Substitutions in a nanobody against a Chloroflexota bAvd-like domain

Target, a bAvd-like domain-containing protein from Chloroflexota: MRASSEYIIFPKTHDLVLWLMQTTQHFPRSQRFVMAKRVQDAALDFHDTLIAARKAPAAERERALLRADVALETLRLHLRLCQELHLLTGPQYSHVSALVVEVGKLLGAWRQGKGRRPEVQDHQVTAT

Starting binder, a 112-residue nanobody: EVQLVESGGGLVQAGGSLRLSCVASGIDIRNKFMAWYRQPPGNERDWVATIGLISTYYADSVKGRFTVSRDNAKNTLYLQMNSLEPEDTATYYCWDNLNMIWGQGTLVTVSS

The site spans two helical stretches of the target, Pro11 to His26 and Pro91 to Lys105. The binder's CDR2 gathers around target Asp15, while Phe33 of CDR1 and Asn97 of CDR3 meet target Trp19. Binder Tyr37, Trp47 and Thr50 face the second stretch. Numbering runs sequentially along each chain and follows no antibody scheme.

All structures and binding effects here are computed, not measured. Each variant is built on the best design so far, the incumbent, and compared with it.

Gly52Lys puts a long, positive side chain into CDR2, where the glycine only grazes target Asp15. Predicted binding of the mutant is sharply diminished. The variant has no reliable modelled placement on the target, so its contacts are unknown. A nearby aspartate might seem to invite a lysine, but the loop probably lacks the room, or needs a backbone shape that glycine allows.

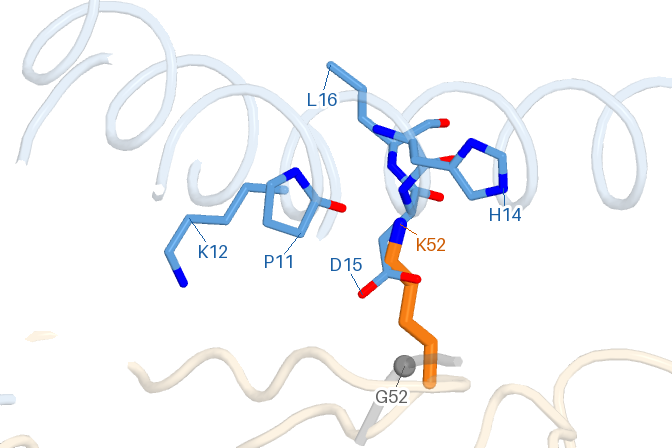
Gly52Lys laid onto the earlier pose near target Lys12, His14 and Asp15, with the old side chain gray, the new one orange and target residues blue. Each close-up shows one of several predicted models, with close polar atoms joined by dashes; the text counts only contacts that most of the models share.

Asn97His changes a CDR3 residue that lies against target Trp19 and hydrogen-bonds to Thr23. The variant is predicted to perform worse than the incumbent. The histidine keeps both contacts and adds hydrogen bonds to target Trp19 and, through its backbone, Gln92. Elsewhere, binder Asp60 gains a salt bridge to target Lys105, and binder Phe33 loses target Gln22. The added bonds do not explain a decline; the ring may be too bulky here.

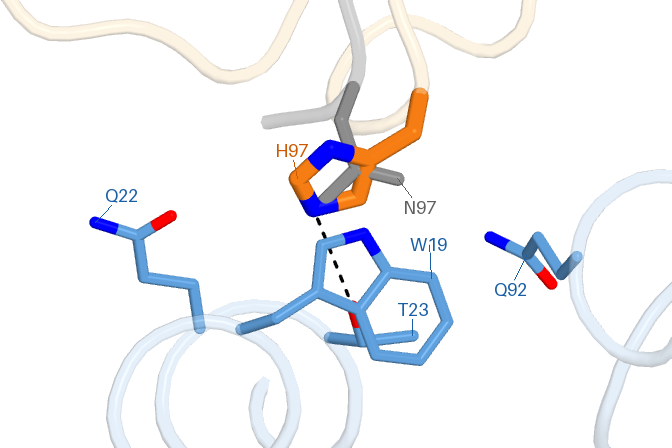
Asn97His with target Trp19, Gln22, Thr23 and Gln92.

Thr50Arg replaces a CDR2 threonine that rests against target His95 and hydrogen-bonds to it. This likely makes the nanobody a much looser binder. No dependable pose emerges. A short polar side chain can bond to the histidine at close range, whereas arginine probably brings more length and charge than the gap accepts.

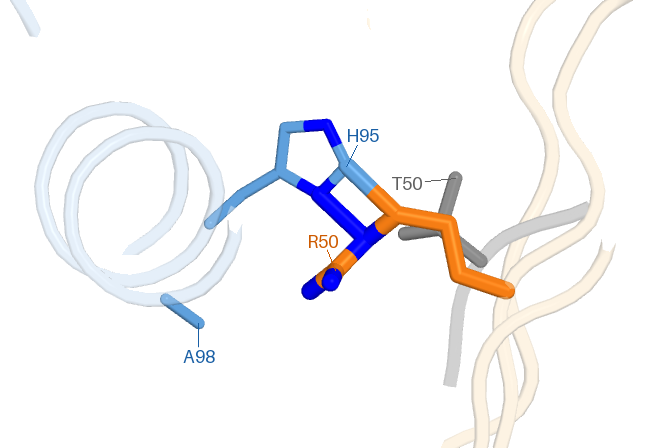
Thr50Arg with target His95 and Ala98.

Tyr57Phe removes the hydroxyl from a CDR2 ring that touches target Lys12, Asp15 and Leu99 and hydrogen-bonds to Asp15. I read the prediction as a gain for binding. The phenylalanine gives up the hydrogen bond but keeps the same neighbours. Binder Ser55 gains a hydrogen bond to target Asp15 and contact with Lys12, the backbone of binder Thr56 bonds to Lys12, and binder Ile54 loses its packing against Asp15. Plausibly the ring is the useful part, and dropping the hydroxyl lets serine take over at the aspartate. Phe57 is carried forward.

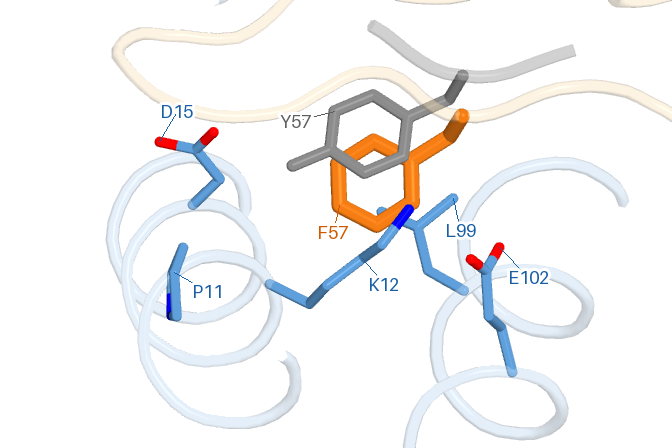
Tyr57Phe with target Lys12, Asp15, Leu99 and Glu102.

Phe57Arg exchanges that ring, seated against target Lys12, Asp15 and Leu99, for a flexible cation. After this substitution, the binder is expected to hold the target far more loosely than the incumbent does. The complex cannot be modelled with confidence. Despite the acidic residues nearby, the spot seems to want a nonpolar surface against the leucine and the lysine's hydrocarbon stem.

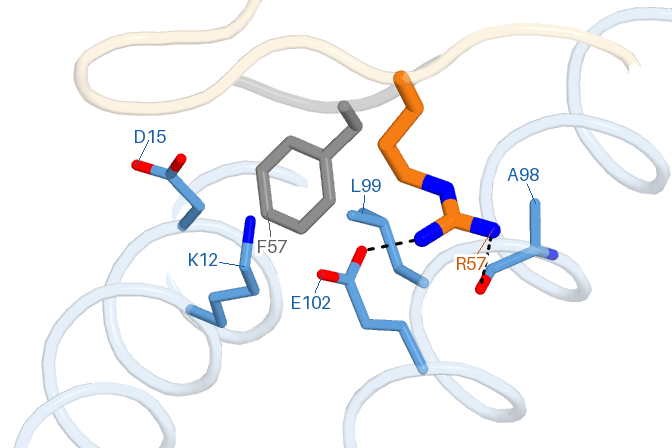
Phe57Arg with target Lys12, Asp15, Leu99 and Glu102.

Phe33Ala cuts back to a methyl group the CDR1 side chain that covers target Asp15, Leu18, Trp19 and Gln22. The mutant's computed binding is greatly diminished, and its position on the target is uncertain. Removing the ring probably leaves a hollow beside Leu18 and Trp19, the hydrophobic part of this helix face.

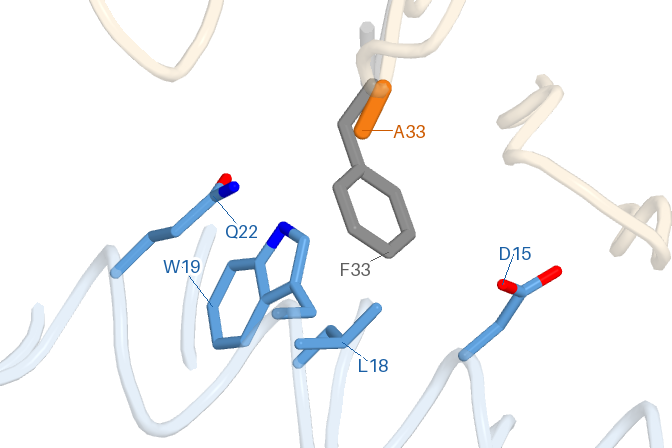
Phe33Ala laid onto the earlier pose, with target Asp15, Leu18, Trp19 and Gln22.

Thr56Trp enlarges a CDR2 residue whose contact is a backbone hydrogen bond to target Lys12. The variant performs on par with the incumbent in the prediction. The backbone bond persists and the indole finds no partner, which suggests that the side chain points away from the target. Thr56 stays.

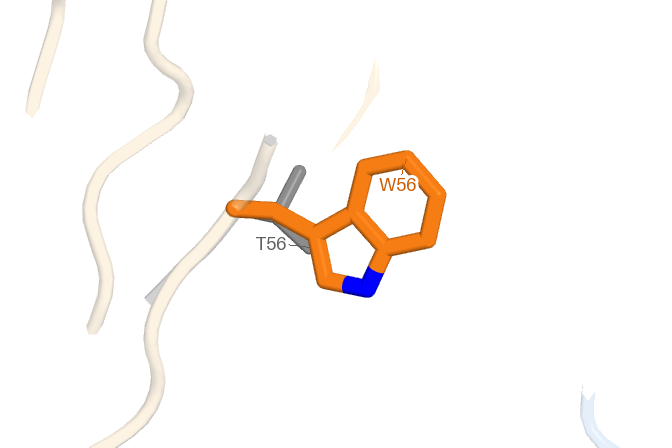
Thr56Trp, with no target residue close enough to be drawn.

Asn97Asp turns the amide that meets target Trp19 and Thr23 into a carboxylate of nearly the same shape. It likely makes the nanobody a far looser binder. The aspartate touches and hydrogen-bonds to Trp19, but the bond to Thr23 is gone. With size barely changed, charge is the probable cause: a carboxylate is costly to strip of water, and this one gains no positive partner.

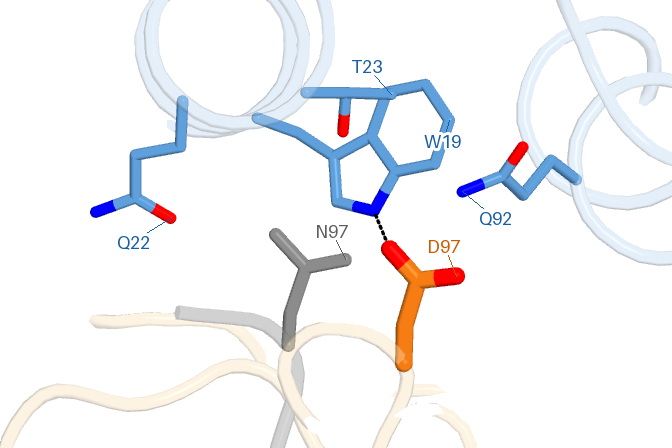
Asn97Asp with target Trp19, Gln22, Thr23 and Gln92.

Ser55Gln lengthens a CDR2 residue that touches target Lys12 and hydrogen-bonds to Asp15 through both side chain and backbone. As I see the prediction, this is a large loss for binding. The variant settles into no trustworthy pose. Glutamine can also donate hydrogen bonds, but its amide probably sits too far out to replace the serine hydroxyl.

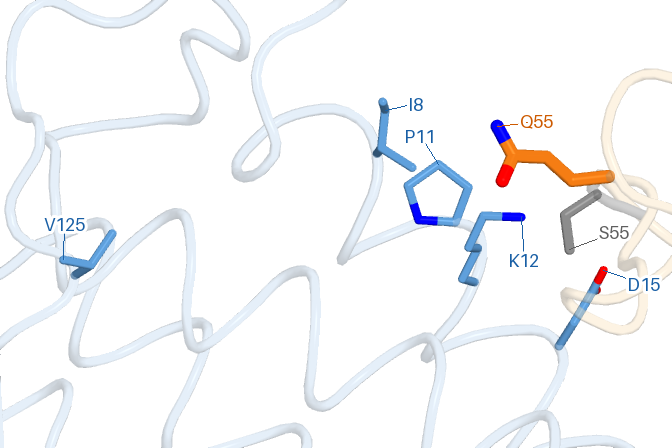
Ser55Gln with target Ile8, Pro11, Lys12 and Asp15.

Ser55Tyr places an aromatic ring at the same spot, where serine meets target Lys12 and Asp15. Afterwards the binder's predicted hold is much looser than the incumbent's. The tyrosine lies against target Pro11 and Lys12 and keeps the backbone bond to Asp15, but the side-chain bond is lost, as is the bond from binder Thr56 to Lys12. Binder Ile54 picks up target Asp15, and binder Asn97 and Leu98 pick up target Gln22, evidently without compensating. Both replacements suggest that position 55 needs a short hydrogen-bond donor.

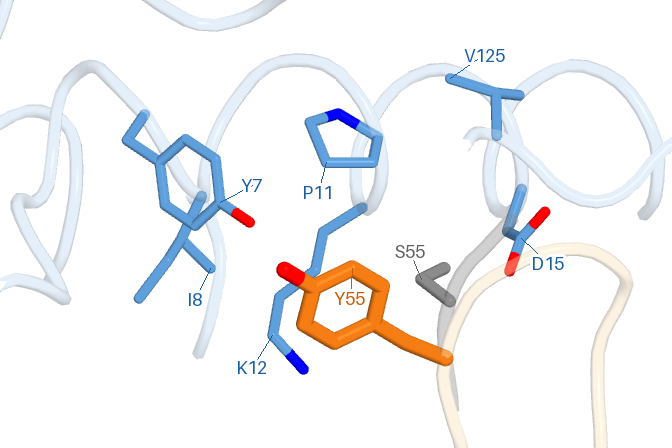
Ser55Tyr with target Tyr7, Ile8, Pro11, Lys12 and Asp15.

Asn97Ser shortens the CDR3 side chain that touches target Trp19 and bonds to Thr23. Modelled binding of the mutant is enhanced. The serine lets go of Thr23 but touches and hydrogen-bonds to Trp19, and its backbone bonds to target Gln92. Binder Tyr37 gains a hydrogen bond to target Ser94, and binder Trp95 comes to rest against target Pro91 and His95. Histidine and aspartate also bonded to Trp19, so that bond alone is an unlikely explanation. More probably, a small neutral residue lets the surrounding surface sit closer to the second helical stretch. Ser97 is carried forward.

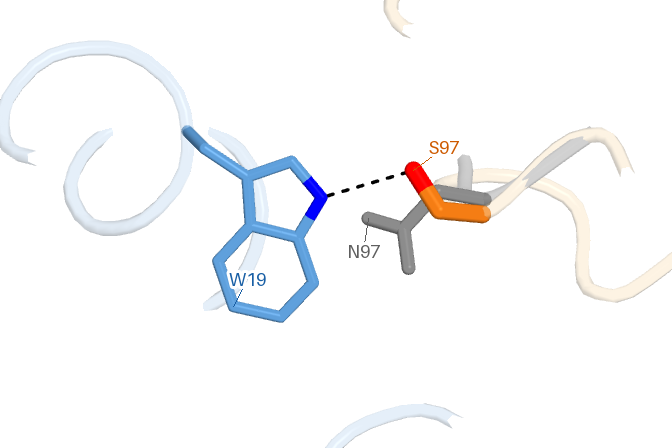
Asn97Ser beside target Trp19, with the old binder laid onto the new pose.

Met100Gln makes a polar residue of a CDR3 methionine that touches target Gln92. Against the target, the variant is computed to perform better than the incumbent. The glutamine keeps that contact and also reaches Thr89, in a target loop, touching it and forming a hydrogen bond. The backbone bond from binder Ser97 to target Gln92 drops out. An amide of about methionine's length seems better matched to this polar edge of the site. Gln100 is carried forward.

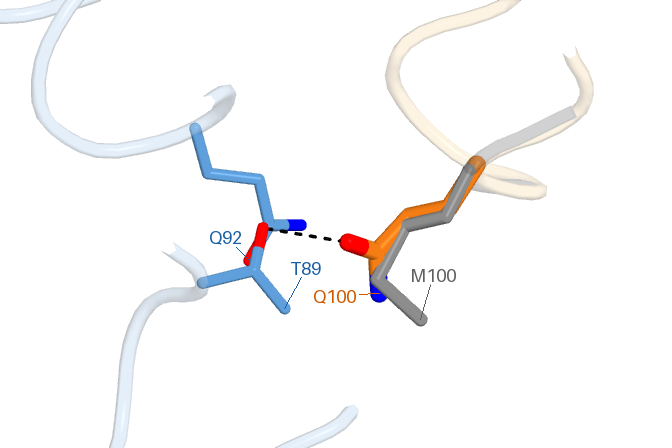
Met100Gln with target Thr89 and Gln92.

Ile54Val trims a carbon from a CDR2 residue that lies against target Pro11 and His14 and bonds to Asp15 through its backbone. The nanobody is likely neither tighter nor looser for it. Valine makes the same contacts, so the extra carbon appears to contribute little. Ile54 stays.

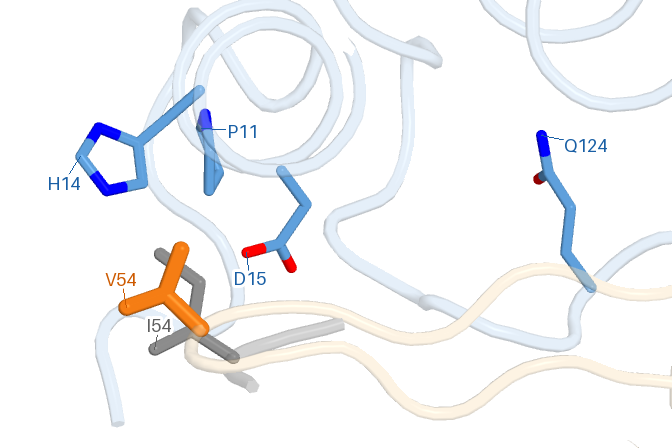
Ile54Val with target Pro11, His14, Asp15 and Gln124.

Leu53Phe alters the neighbouring CDR2 residue, whose side chain meets target Leu18 and whose backbone bonds to Asp15. To my eye, the prediction is a non-event for binding. Phenylalanine reproduces both interactions, and either hydrophobic side chain seems adequate to cover the target leucine. Leu53 stays.

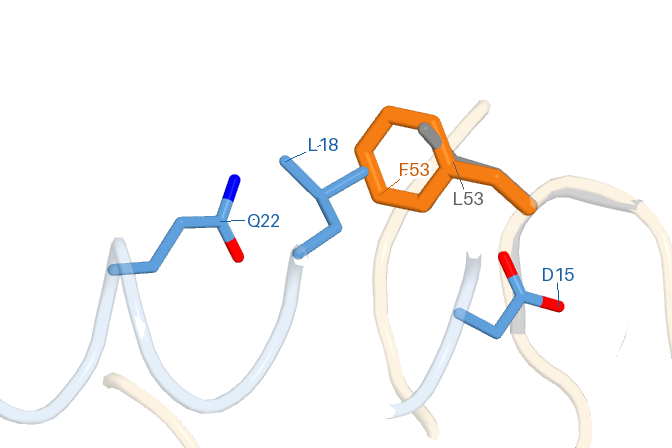
Leu53Phe with target Asp15, Leu18 and Gln22.

Phe33His puts a smaller, polar ring in place of the CDR1 phenylalanine, which in the incumbent covers target Asp15, Leu18 and Trp19. With this substitution, the binder is predicted to hold on more loosely. Histidine retains those neighbours and adds a hydrogen bond to the backbone of Asp15. Taken with the larger loss for alanine, this suggests that a ring helps to fill the space, and that a nonpolar one suits it better.

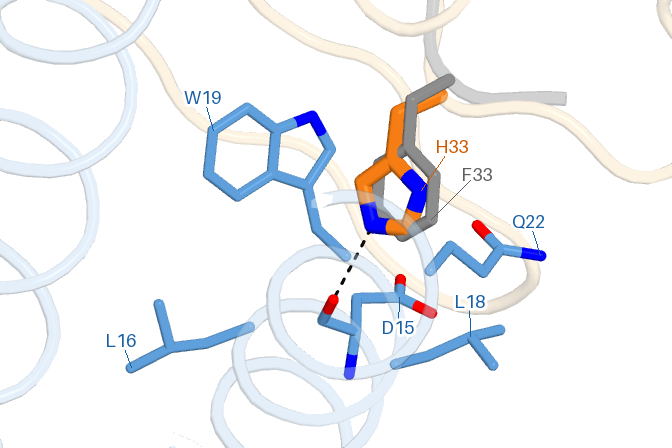
Phe33His with target Asp15, Leu18, Trp19 and Gln22.

Ile54Phe brings an aromatic ring to the CDR2 position that touches target Pro11 and His14 and has a backbone bond to Asp15. The mutant's predicted binding is preserved. The ring keeps these contacts and also leans on Asp15, to no evident benefit. Since valine, isoleucine and phenylalanine fare alike, the backbone bond may matter more than side-chain size. Ile54 again stays.

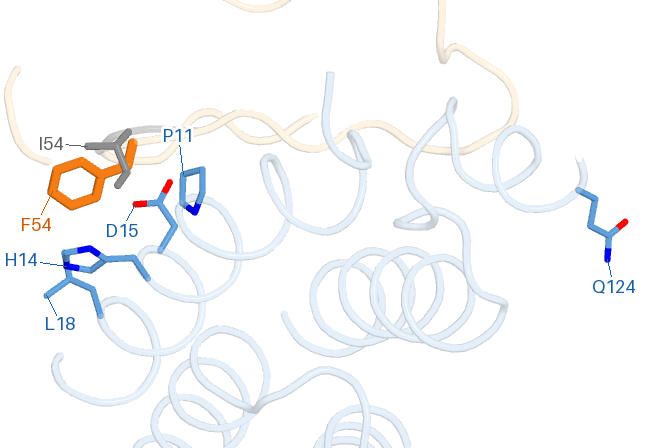
Ile54Phe with target Pro11, His14, Asp15 and Leu18.

Phe57Val shrinks the CDR2 residue that now spans target Lys12, Asp15, Leu99 and Glu102. The variant performs worse than the incumbent in the calculation. Valine reaches Leu99 and Glu102 but neither Lys12 nor Asp15. Binder Tyr58 loses its backbone bond to target Glu102, binder Ser97 loses its packing against target Trp19, and binder Lys63 comes near the like-charged target Lys105, although binder Tyr37 gains packing with target Pro91. Being nonpolar seems insufficient at position 57, which probably also needs a ring's reach to bridge both helical stretches.

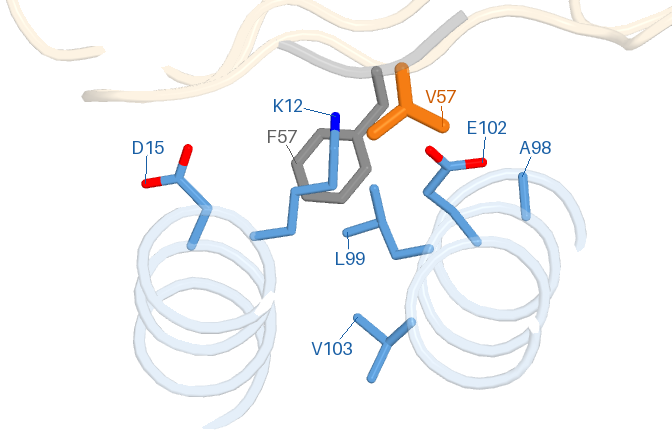
Phe57Val with target Lys12, Asp15, Leu99 and Glu102.

Asp28Thr removes a negative charge from a CDR1 position that has no lasting contact with the target. It likely leaves the nanobody binding about as tightly as before. Threonine makes no persistent contact either, as expected for a position outside the interface. Asp28 stays.

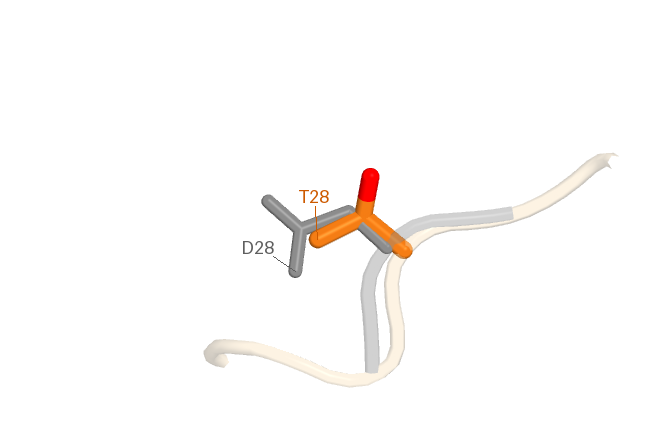
Asp28Thr, with no target residue near enough to be drawn.

Ser97Tyr installs a large aromatic side chain where the CDR3 serine touches and hydrogen-bonds to target Trp19. I take the prediction as a major loss for binding. The tyrosine lies against target Trp19 and His95, and bonds to His95 instead of Trp19. Binder Tyr37 gains packing with target Pro91 but loses its bond to Ser94, and binder Phe57 and Tyr58 both lose target Glu102. The ring may prop the surfaces apart, in keeping with the milder decline for histidine.

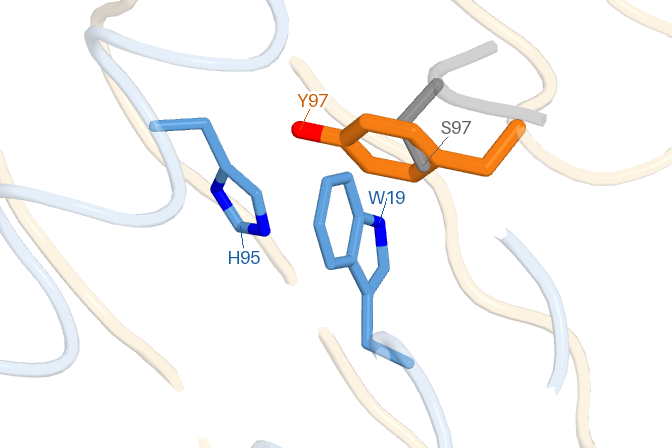
Ser97Tyr with target Trp19 and His95.

The best design overall carries Tyr57Phe, Asn97Ser and Met100Gln. It is predicted to bind far better than the starting nanobody, and its interface is modelled with confidence.

Final binder: EVQLVESGGGLVQAGGSLRLSCVASGIDIRNKFMAWYRQPPGNERDWVATIGLISTFYADSVKGRFTVSRDNAKNTLYLQMNSLEPEDTATYYCWDSLNQIWGQGTLVTVSS

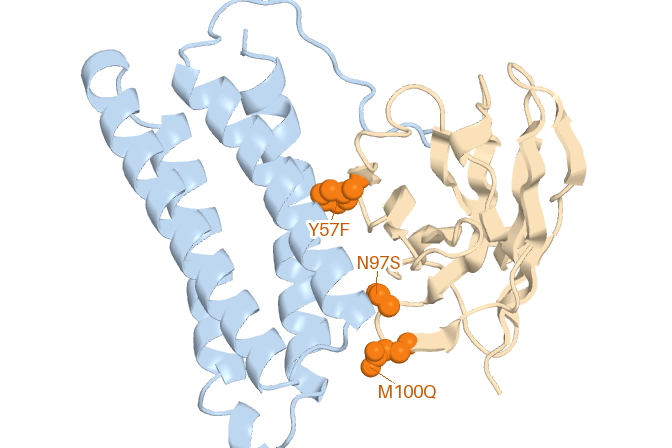
The whole final complex, with the target pale blue, the binder pale orange and the side chains that differ from the start as orange spheres.

For this target, the predictions favor a closely fitted CDR2 around target Asp15, which takes hydrogen bonds from the backbones of binder residues 53 to 55 and from the Ser55 hydroxyl. They favor keeping glycine at 52, serine at 55 and threonine at 50, where it meets target His95. They also favor nonpolar rings at binder position 33, over target Leu18 and Trp19, and at 57, reaching from target Lys12 and Asp15 across to Leu99 and Glu102. In CDR3, the preference is for a small neutral residue at 97 beside target Trp19, and an amide at 100 that reaches target Thr89.

The modelled interface also includes binder Tyr37, Trp47, Trp95 and Trp102 along target Pro91 to Ala98, binder Leu98 against target Gln22 and His26, and a salt bridge from binder Asp60 to target Lys105, though no variant tests these residues directly. Binder positions 53 and 54 accept the other hydrophobic residues tried, and 28 and 56 are indifferent to their substitutions.

The predictions argue against long cations at 50, 52 and 57, larger side chains at 55, rings or negative charge at 97, and smaller side chains at 33 and 57. An added hydrogen bond does not by itself improve predicted binding here; the side chain's size and polarity must also suit the space it enters.